The starting design is a 63-residue minibinder that lays its second helix across a tetratricopeptide repeat protein from Pseudomonas.

Target: MSESDFRDIKRQLIRYLSSGLDEKAVDYFKERSHSLSESTFAECLGDICFYQRDFAQAIKHYEVATQLAPGQVIARYLFLAGVSNERASNYVEAFKYYQAAIEAEPSFVDTYLELGAMLVKVGDLEGALQCYEDAIEIEPADLASHESLASILAELRRRTPEKYADKYSASKATVEKMRRSGKSTPSNRHAAW

Starting binder: MLRKFKFLPIFLELFPEFIEEVEEVLEDADEDDESPESVEFKIQKPLVRFIRKFQRKFRKLKK

Backbone model:
């Protein structure tokens, strides 16, 4: 199996999963699974579990994949490692994992949202603001990103009204417009695992 | 001309604030008889802030 063939299989699998087409994703994976290496097979199982929100099983499959191919970088695994460390209040390790996840998959908006939320917890509101702005640049229709931006701007406006009042008002108007239109992209934010 | 100590000005700018925050944590821990493990936990927040600010400023020096 060539590396470009695996990239195509993974891309199509993720397209089905991110579109909520779980049965198509599983059928597609079954049709292609015999051509996958043990490592890429495990990675795809991890992706399936990830989108089904079974993060404990996703981690187990990703760990198998990395054991079978130790140089492999799996962005969603790095993301889950960041969340796990953050929940344990290991903020330095979580920061490292979130940065590695962004480097591996710059288009995965959830990493920016979780990193931004962690930066709020550590009192780095400017860093959180940047994370939310980056998320919006990647996926402008993501309502969760805009809601997070408005939330942090509300706090920044309270601290430094002259600097942030206009940005806050614009962010609030954008969120209200998106809620009325119903054209927003739902966040795939994990809540508990 | 390239600055030979390009990381040092950034460190000197950011480190005093970091140390002040750590000293506050240590002073509070002494008043409350906190364990060393609790203190290490509290120090992570200012450390993350220091690391991120340093990384951002260092990137800007690479023009």
């Amino acid at each position: 199996m060539s590396e470009s063939d695996f990239r195509d299989i993974k891309r199509q699998l993720i397209r089905y999963l991110s579109s909520g087409l779980d049965e198509k994703a599983v059928d597609y994976f079954k049709e292609r699974s015999h051509s996958l290496s043990e490592s890429t097979f495990a990675e795809c199982l991890g992706d399936i579990c990830f989108y089904q929100r079974d993060f404990a099983q996703a981690i187990k499959h990703y760990e198998v994949a990395t054991q079978l191919a130790p140089g492999q970088v799996i962005a969603r695994y790095l993301f889950l490692a960041g969340v796990s460390n953050e929940r344990a209040s290991n903020y330095v390790e979580a920061f490292k994992y979130y940065q590695a996840a962004i480097e591996a998959e710059p288009s995965f908006v959830d990493t920016y949202l979780e990193l931004g939320a962690m930066l709020v917890k550590v009192g780095d509101l400017e860093g959180a603001l940047q994370c939310y702005e980056d998320a919006i640049e990647i996926e402008p229709a993501d309502l969760a990103s805009h809601e997070s931006l408005a939330s942090i701007l509300a706090e920044l406006r309270r601290r430094t009204p002259e600097k942030y009042a206009d940005k806050y008002s614009a962010s609030k108007a954008t969120v209200e417009k998106m809620r009325r239109s119903g054209k927003s992209t739902p966040s795939n934010r994990h809540a508990a695992w | 001309m390239l600055r030979k100590f390009k990381f040092l000005p950034i460190f000197l700018e950011l480190f005093p604030e970091f140390i002040e925050e750590v000293e506050e944590v240590l002073e509070d821990a002494d008043e409350d008889d906190e364990s060393p493990e609790s203190v290490e936990f509290k120090i992570q927040k200012p450390l993350v802030r220091f690391i991120r600010k340093f990384q951002r400023k260092f990137r800007k020096l690479k023009k």

The binder's Val48 sits in a hydrophobic patch formed by the target's Tyr91, Val92, Phe95 and Val122, with Leu47 and Ile51 alongside. Around this core, the binder's Gln44, Lys45 and Arg49 hydrogen-bond to the target backbone, and Arg52 forms a salt bridge with the target's Asp124. All structures and outcomes here are a model's predictions, plausible but untested by experiment. Each variant is built on, and compared with, the best design so far.

With Lys45 to Ile and Arg52 to Lys, the binder is predicted to hold the target far more loosely. No reliable pose emerges. Isoleucine cannot make Lys45's side-chain hydrogen bond to the target's Lys121 backbone. Lysine keeps the charge at 52 but lacks the flat guanidinium group, which may matter for lying against the target's Phe95 and Leu119 while reaching Asp124.

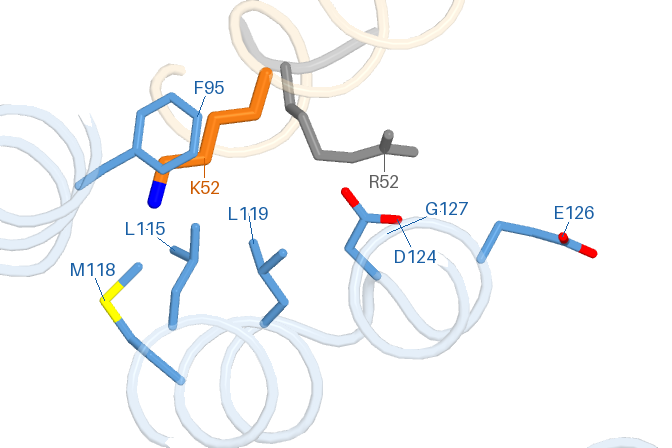
Arg52 to Lys, overlaid on the earlier pose near Phe95, Leu119 and Asp124, with the old side chain gray, the new one orange and target residues blue. Dashes in these pictures mark polar contacts in a single prediction; a bond that most other predictions lack is treated as absent in the text.

The next variant carries Lys45 to Leu and Leu47 to Glu; predicted binding is greatly diminished. The model cannot place the binder with confidence. Position 45 gives up its hydrogen-bonding tip, and a carboxylate replaces the leucine that touched the target's Val92, probably a poor match for that nonpolar surface.

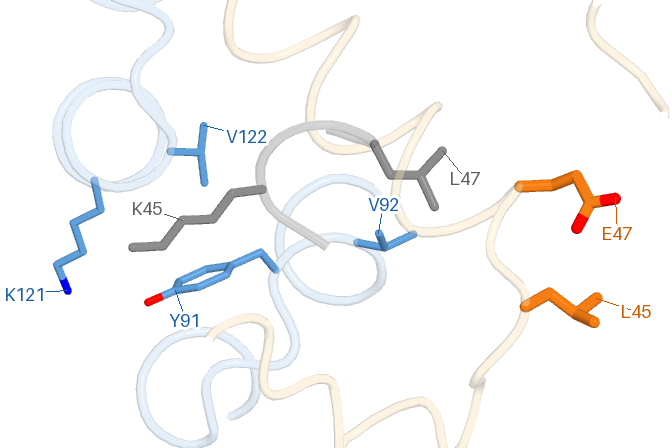
Lys45 to Leu and Leu47 to Glu, overlaid on the earlier pose beside the target's Tyr91, Val92, Lys121 and Val122.

When Lys4 to Met and Ile51 to Met are introduced, the modelled complex is tighter. Position 4, on the first helix, makes no lasting target contact either way. Ile51 touched only the target's Phe95, whereas the longer, flexible methionine also reaches Val92 and Lys96. That broader packing is the likelier cause, though the changes are not tested apart. Both are kept.

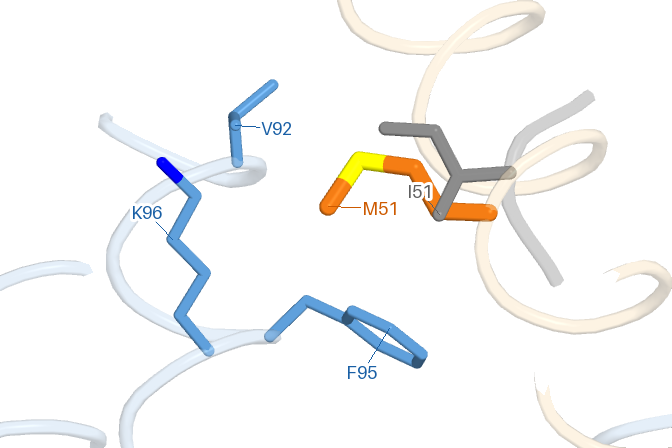
Ile51 to Met, with the target's Val92, Phe95 and Lys96.

Phe41 to Asn with Met51 to Val gives a binder expected to bind more loosely. Phe41 rested on the target's Ser89 and Tyr91, but the small, polar asparagine only grazes Ser89. Valine loses Val92 and Lys96 and hardly reaches Phe95. Thinner packing at both positions plausibly explains the loss.

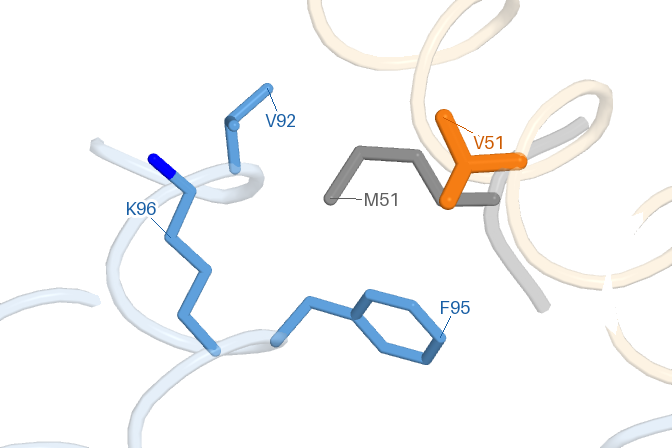
Met51 to Val, with the target's Val92, Phe95 and Lys96.

For Gln44 to Tyr with Arg52 to Lys, computed binding is much reduced. The binder has no dependable placement. Gln44 hydrogen-bonded to the backbone of the target's Ser89, Tyr91 and Val92, where a loop enters a helix, and a bulky ring is unlikely to reproduce that fit. Lysine at 52 may contribute too.

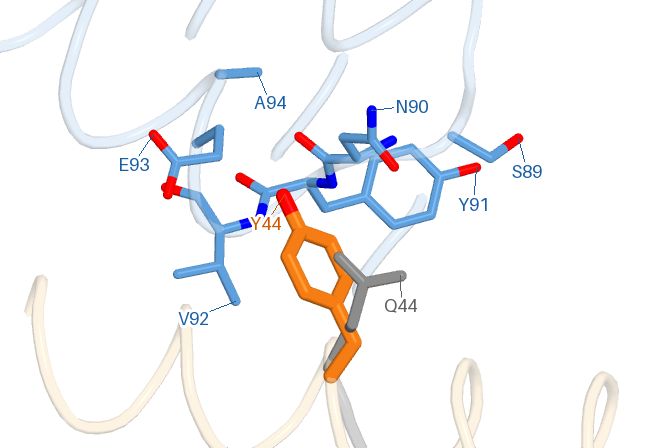
Gln44 to Tyr, overlaid on the earlier pose beside the target's Ser89, Asn90, Tyr91 and Val92.

Introducing Phe41 to Ile and Pro46 to Ala makes the predicted complex tighter. Isoleucine keeps the contacts with the target's Ser89 and Tyr91, so an aromatic ring seems unnecessary there. Neither residue at 46 steadily touches the target, but replacing a proline restores a backbone NH and may stabilize the binding helix. The binder's Lys45 also regains contact with Tyr91, while a few other contacts fade. Both changes carry forward.

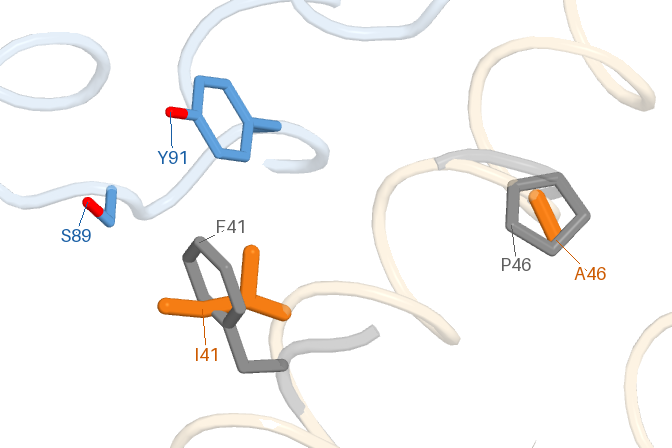
Phe41 to Ile and Pro46 to Ala, with the target's Ser89 and Tyr91.

With Lys45 to Pro and Arg52 to Val, the binder is expected to bind much more loosely. Proline retains only the contact with the target's Val122 and may distort the helix. Valine still touches Phe95 and Leu119 but cannot form the Asp124 salt bridge. The binder's Ile41 also comes away from Ser89 and Tyr91.

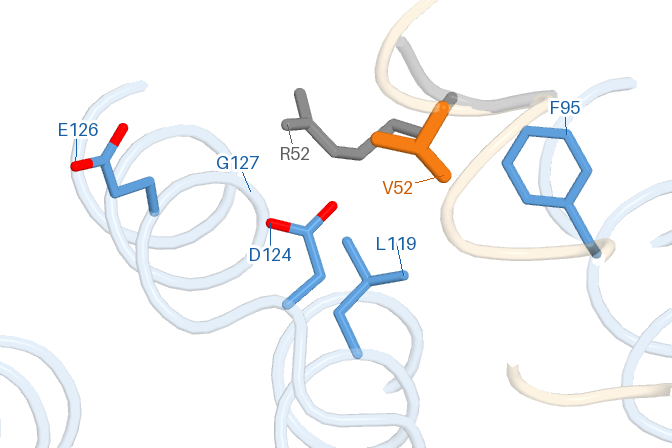
Arg52 to Val, with the target's Phe95, Leu119, Asp124 and Gly127.

The pair Lys45 to Tyr and Gln55 to Tyr leaves predicted binding about the same. Tyr45 still packs against the target's Tyr91 and Val122, without the bond to Lys121. Tyr55 trades a hydrogen bond to the target's Gln99 for packing against Phe95 and Gln99. Neither hydrogen bond appears essential, perhaps because the rings compensate. The best design so far is unchanged.

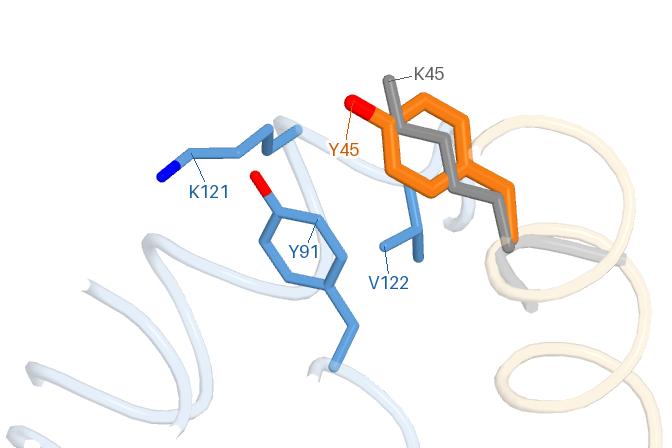
Lys45 to Tyr, with the target's Tyr91, Lys121 and Val122.

When Lys45 to Asp and Met51 to Val are made together, the computed complex is far weaker. Its pose is uncertain. Aspartate is short and negative where lysine laid a long carbon chain across the target's Tyr91 and Val122. Valine at 51 made little contact in its earlier appearance, so both changes may take away packing.

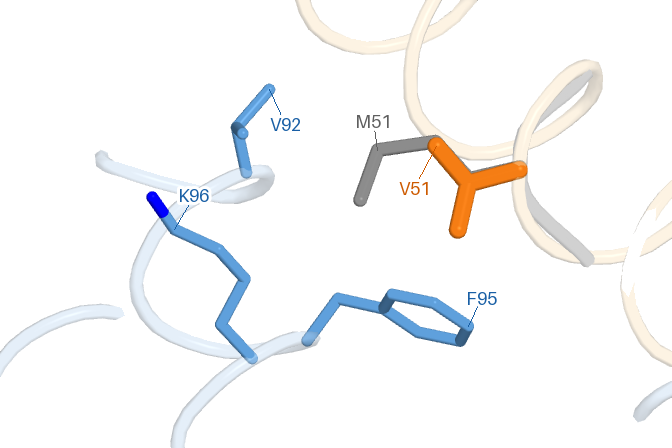
Met51 to Val, overlaid on the earlier pose near the target's Val92, Phe95 and Lys96.

Gln44 to Glu with Leu47 to Ala is predicted to loosen the binder's hold. Glutamate keeps the backbone hydrogen bonds to the target's Tyr91 and Val92 but loses the one to Ser89, consistent with a side chain that can accept hydrogen bonds but no longer donate them. Alanine only brushes Val92, where leucine packed against it.

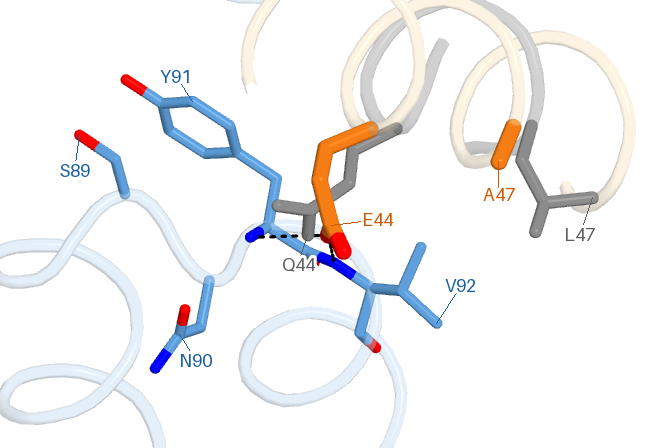
Gln44 to Glu and Leu47 to Ala, with the target's Ser89, Asn90, Tyr91 and Val92.

In the variant with Gln44 to Thr and Met51 to Glu, modelled binding is sharply diminished. No trustworthy arrangement is found. Threonine is probably too short to span glutamine's backbone partners. Glutamate puts a charge beside the target's Val92 and Phe95, a likely cost even with Lys96 nearby.

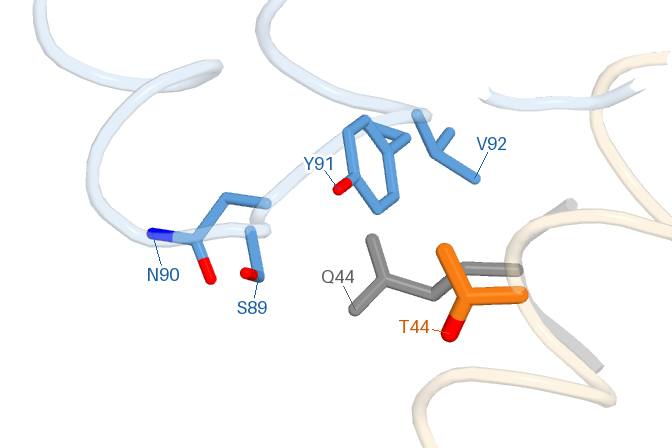
Gln44 to Thr, with the target's Ser89, Asn90, Tyr91 and Val92.

With Gln44 to Leu and Leu47 to Met in place, the predicted complex is much weaker. The model does not settle on a pose. Leucine is close to glutamine in size but its side chain cannot hydrogen-bond to the target backbone. Methionine at 47 is the milder substitution, which makes position 44 the likelier cause.

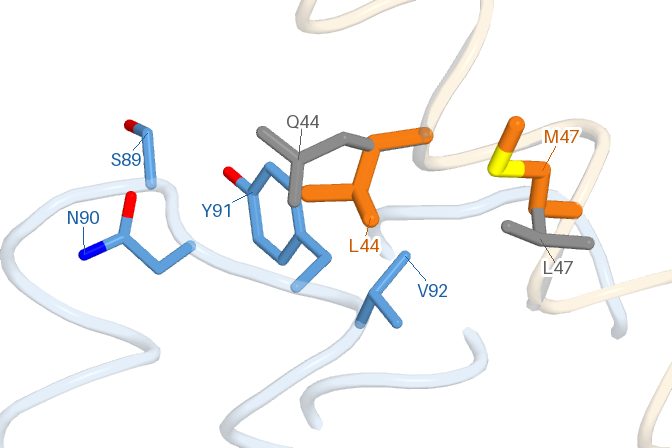
Gln44 to Leu and Leu47 to Met, overlaid on the earlier pose beside the target's Ser89, Asn90, Tyr91 and Val92.

Lys45 to Val with Leu47 to Glu is expected to make binding far looser. Again the binder cannot be placed reliably. Valine may lack the reach that lysine and tyrosine have across the target's Tyr91 and Val122, and glutamate once more faces nonpolar Val92. Their separate effects are unknown.

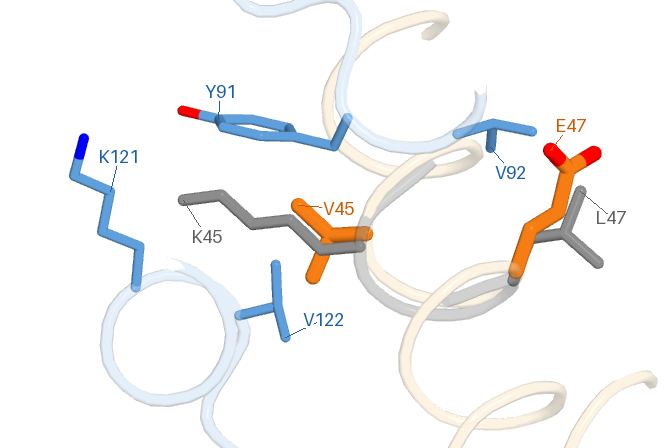
Lys45 to Val and Leu47 to Glu, with the target's Tyr91, Val92, Lys121 and Val122.

For Gln55 to Asn with Phe58 to Val, predicted binding is enhanced. Asparagine gives up the hydrogen bond to the target's Gln99 and only skims Phe95 and Gln99. Position 58 has no persistent target contact before or after. The contacts do not explain the gain. Both changes are kept.

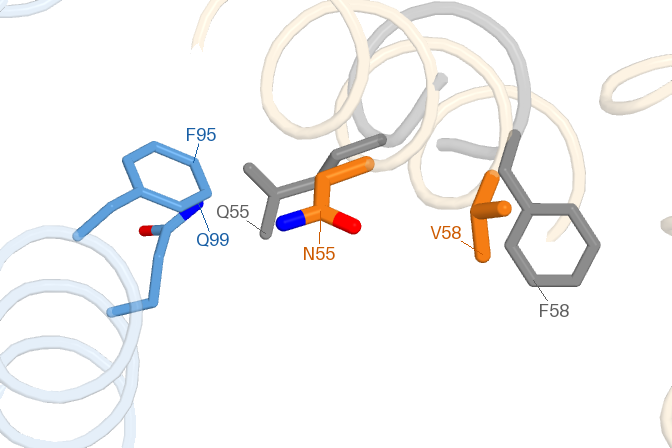
Gln55 to Asn and Phe58 to Val, with the target's Phe95 and Gln99.

When Arg49 to Glu and Met51 to Arg are introduced, the modelled complex is far weaker. The pose becomes unreliable. Arg49 hydrogen-bonded to the backbone of the target's Val122 and lay against Asp124; glutamate cannot donate that bond and may repel the aspartate. Arginine at 51 brings a positive charge to a largely nonpolar spot beside the target's Lys96.

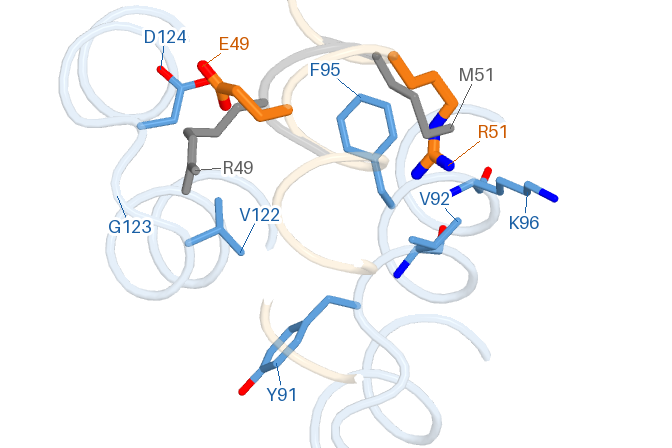
Arg49 to Glu and Met51 to Arg, overlaid on the earlier pose near the target's Phe95, Lys96, Val122 and Asp124.

The best design overall combines Lys4 to Met, Phe41 to Ile, Pro46 to Ala, Ile51 to Met, Gln55 to Asn and Phe58 to Val. It is predicted to bind far better than the starting design, with a confidently modelled interface.

Final binder: MLRMFKFLPIFLELFPEFIEEVEEVLEDADEDDESPESVEIKIQKALVRFMRKFNRKVRKLKK

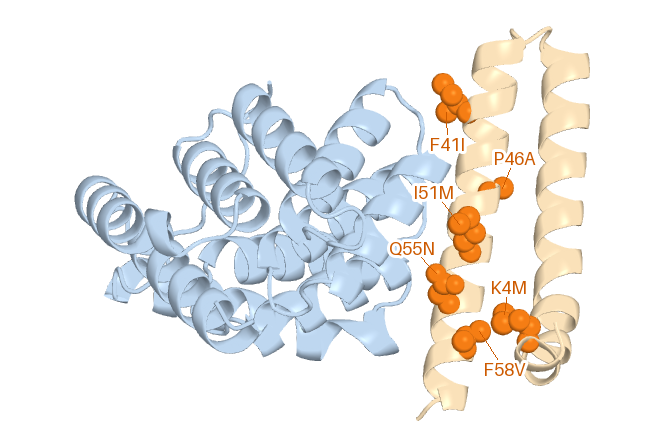
The final complex, with the target pale blue, the binder pale orange and side chains that differ from the start as orange spheres.

Against this target, the predictions favor an unbroken helix with a nonpolar center: Val48 in the Tyr91, Val92, Phe95 and Val122 patch, Leu47 on Val92, a long methionine at 51, and a hydrophobic residue such as isoleucine at 41. Around it they favor Gln44, whose amide can both donate to and accept from the target backbone, and Arg49 and Arg52 facing the Val122 to Asp124 stretch. Position 45 appears to need reach across Tyr91 and Val122, which lysine or tyrosine supplies, while a hydrogen bond from 55 seems dispensable.

Since the changes came in pairs, these single-position preferences are inferences. The predictions argue against charged or small side chains at 47 and 51, shorter side chains or proline at 45, an acid at 49, and replacing Gln44 or Arg52, even with close relatives.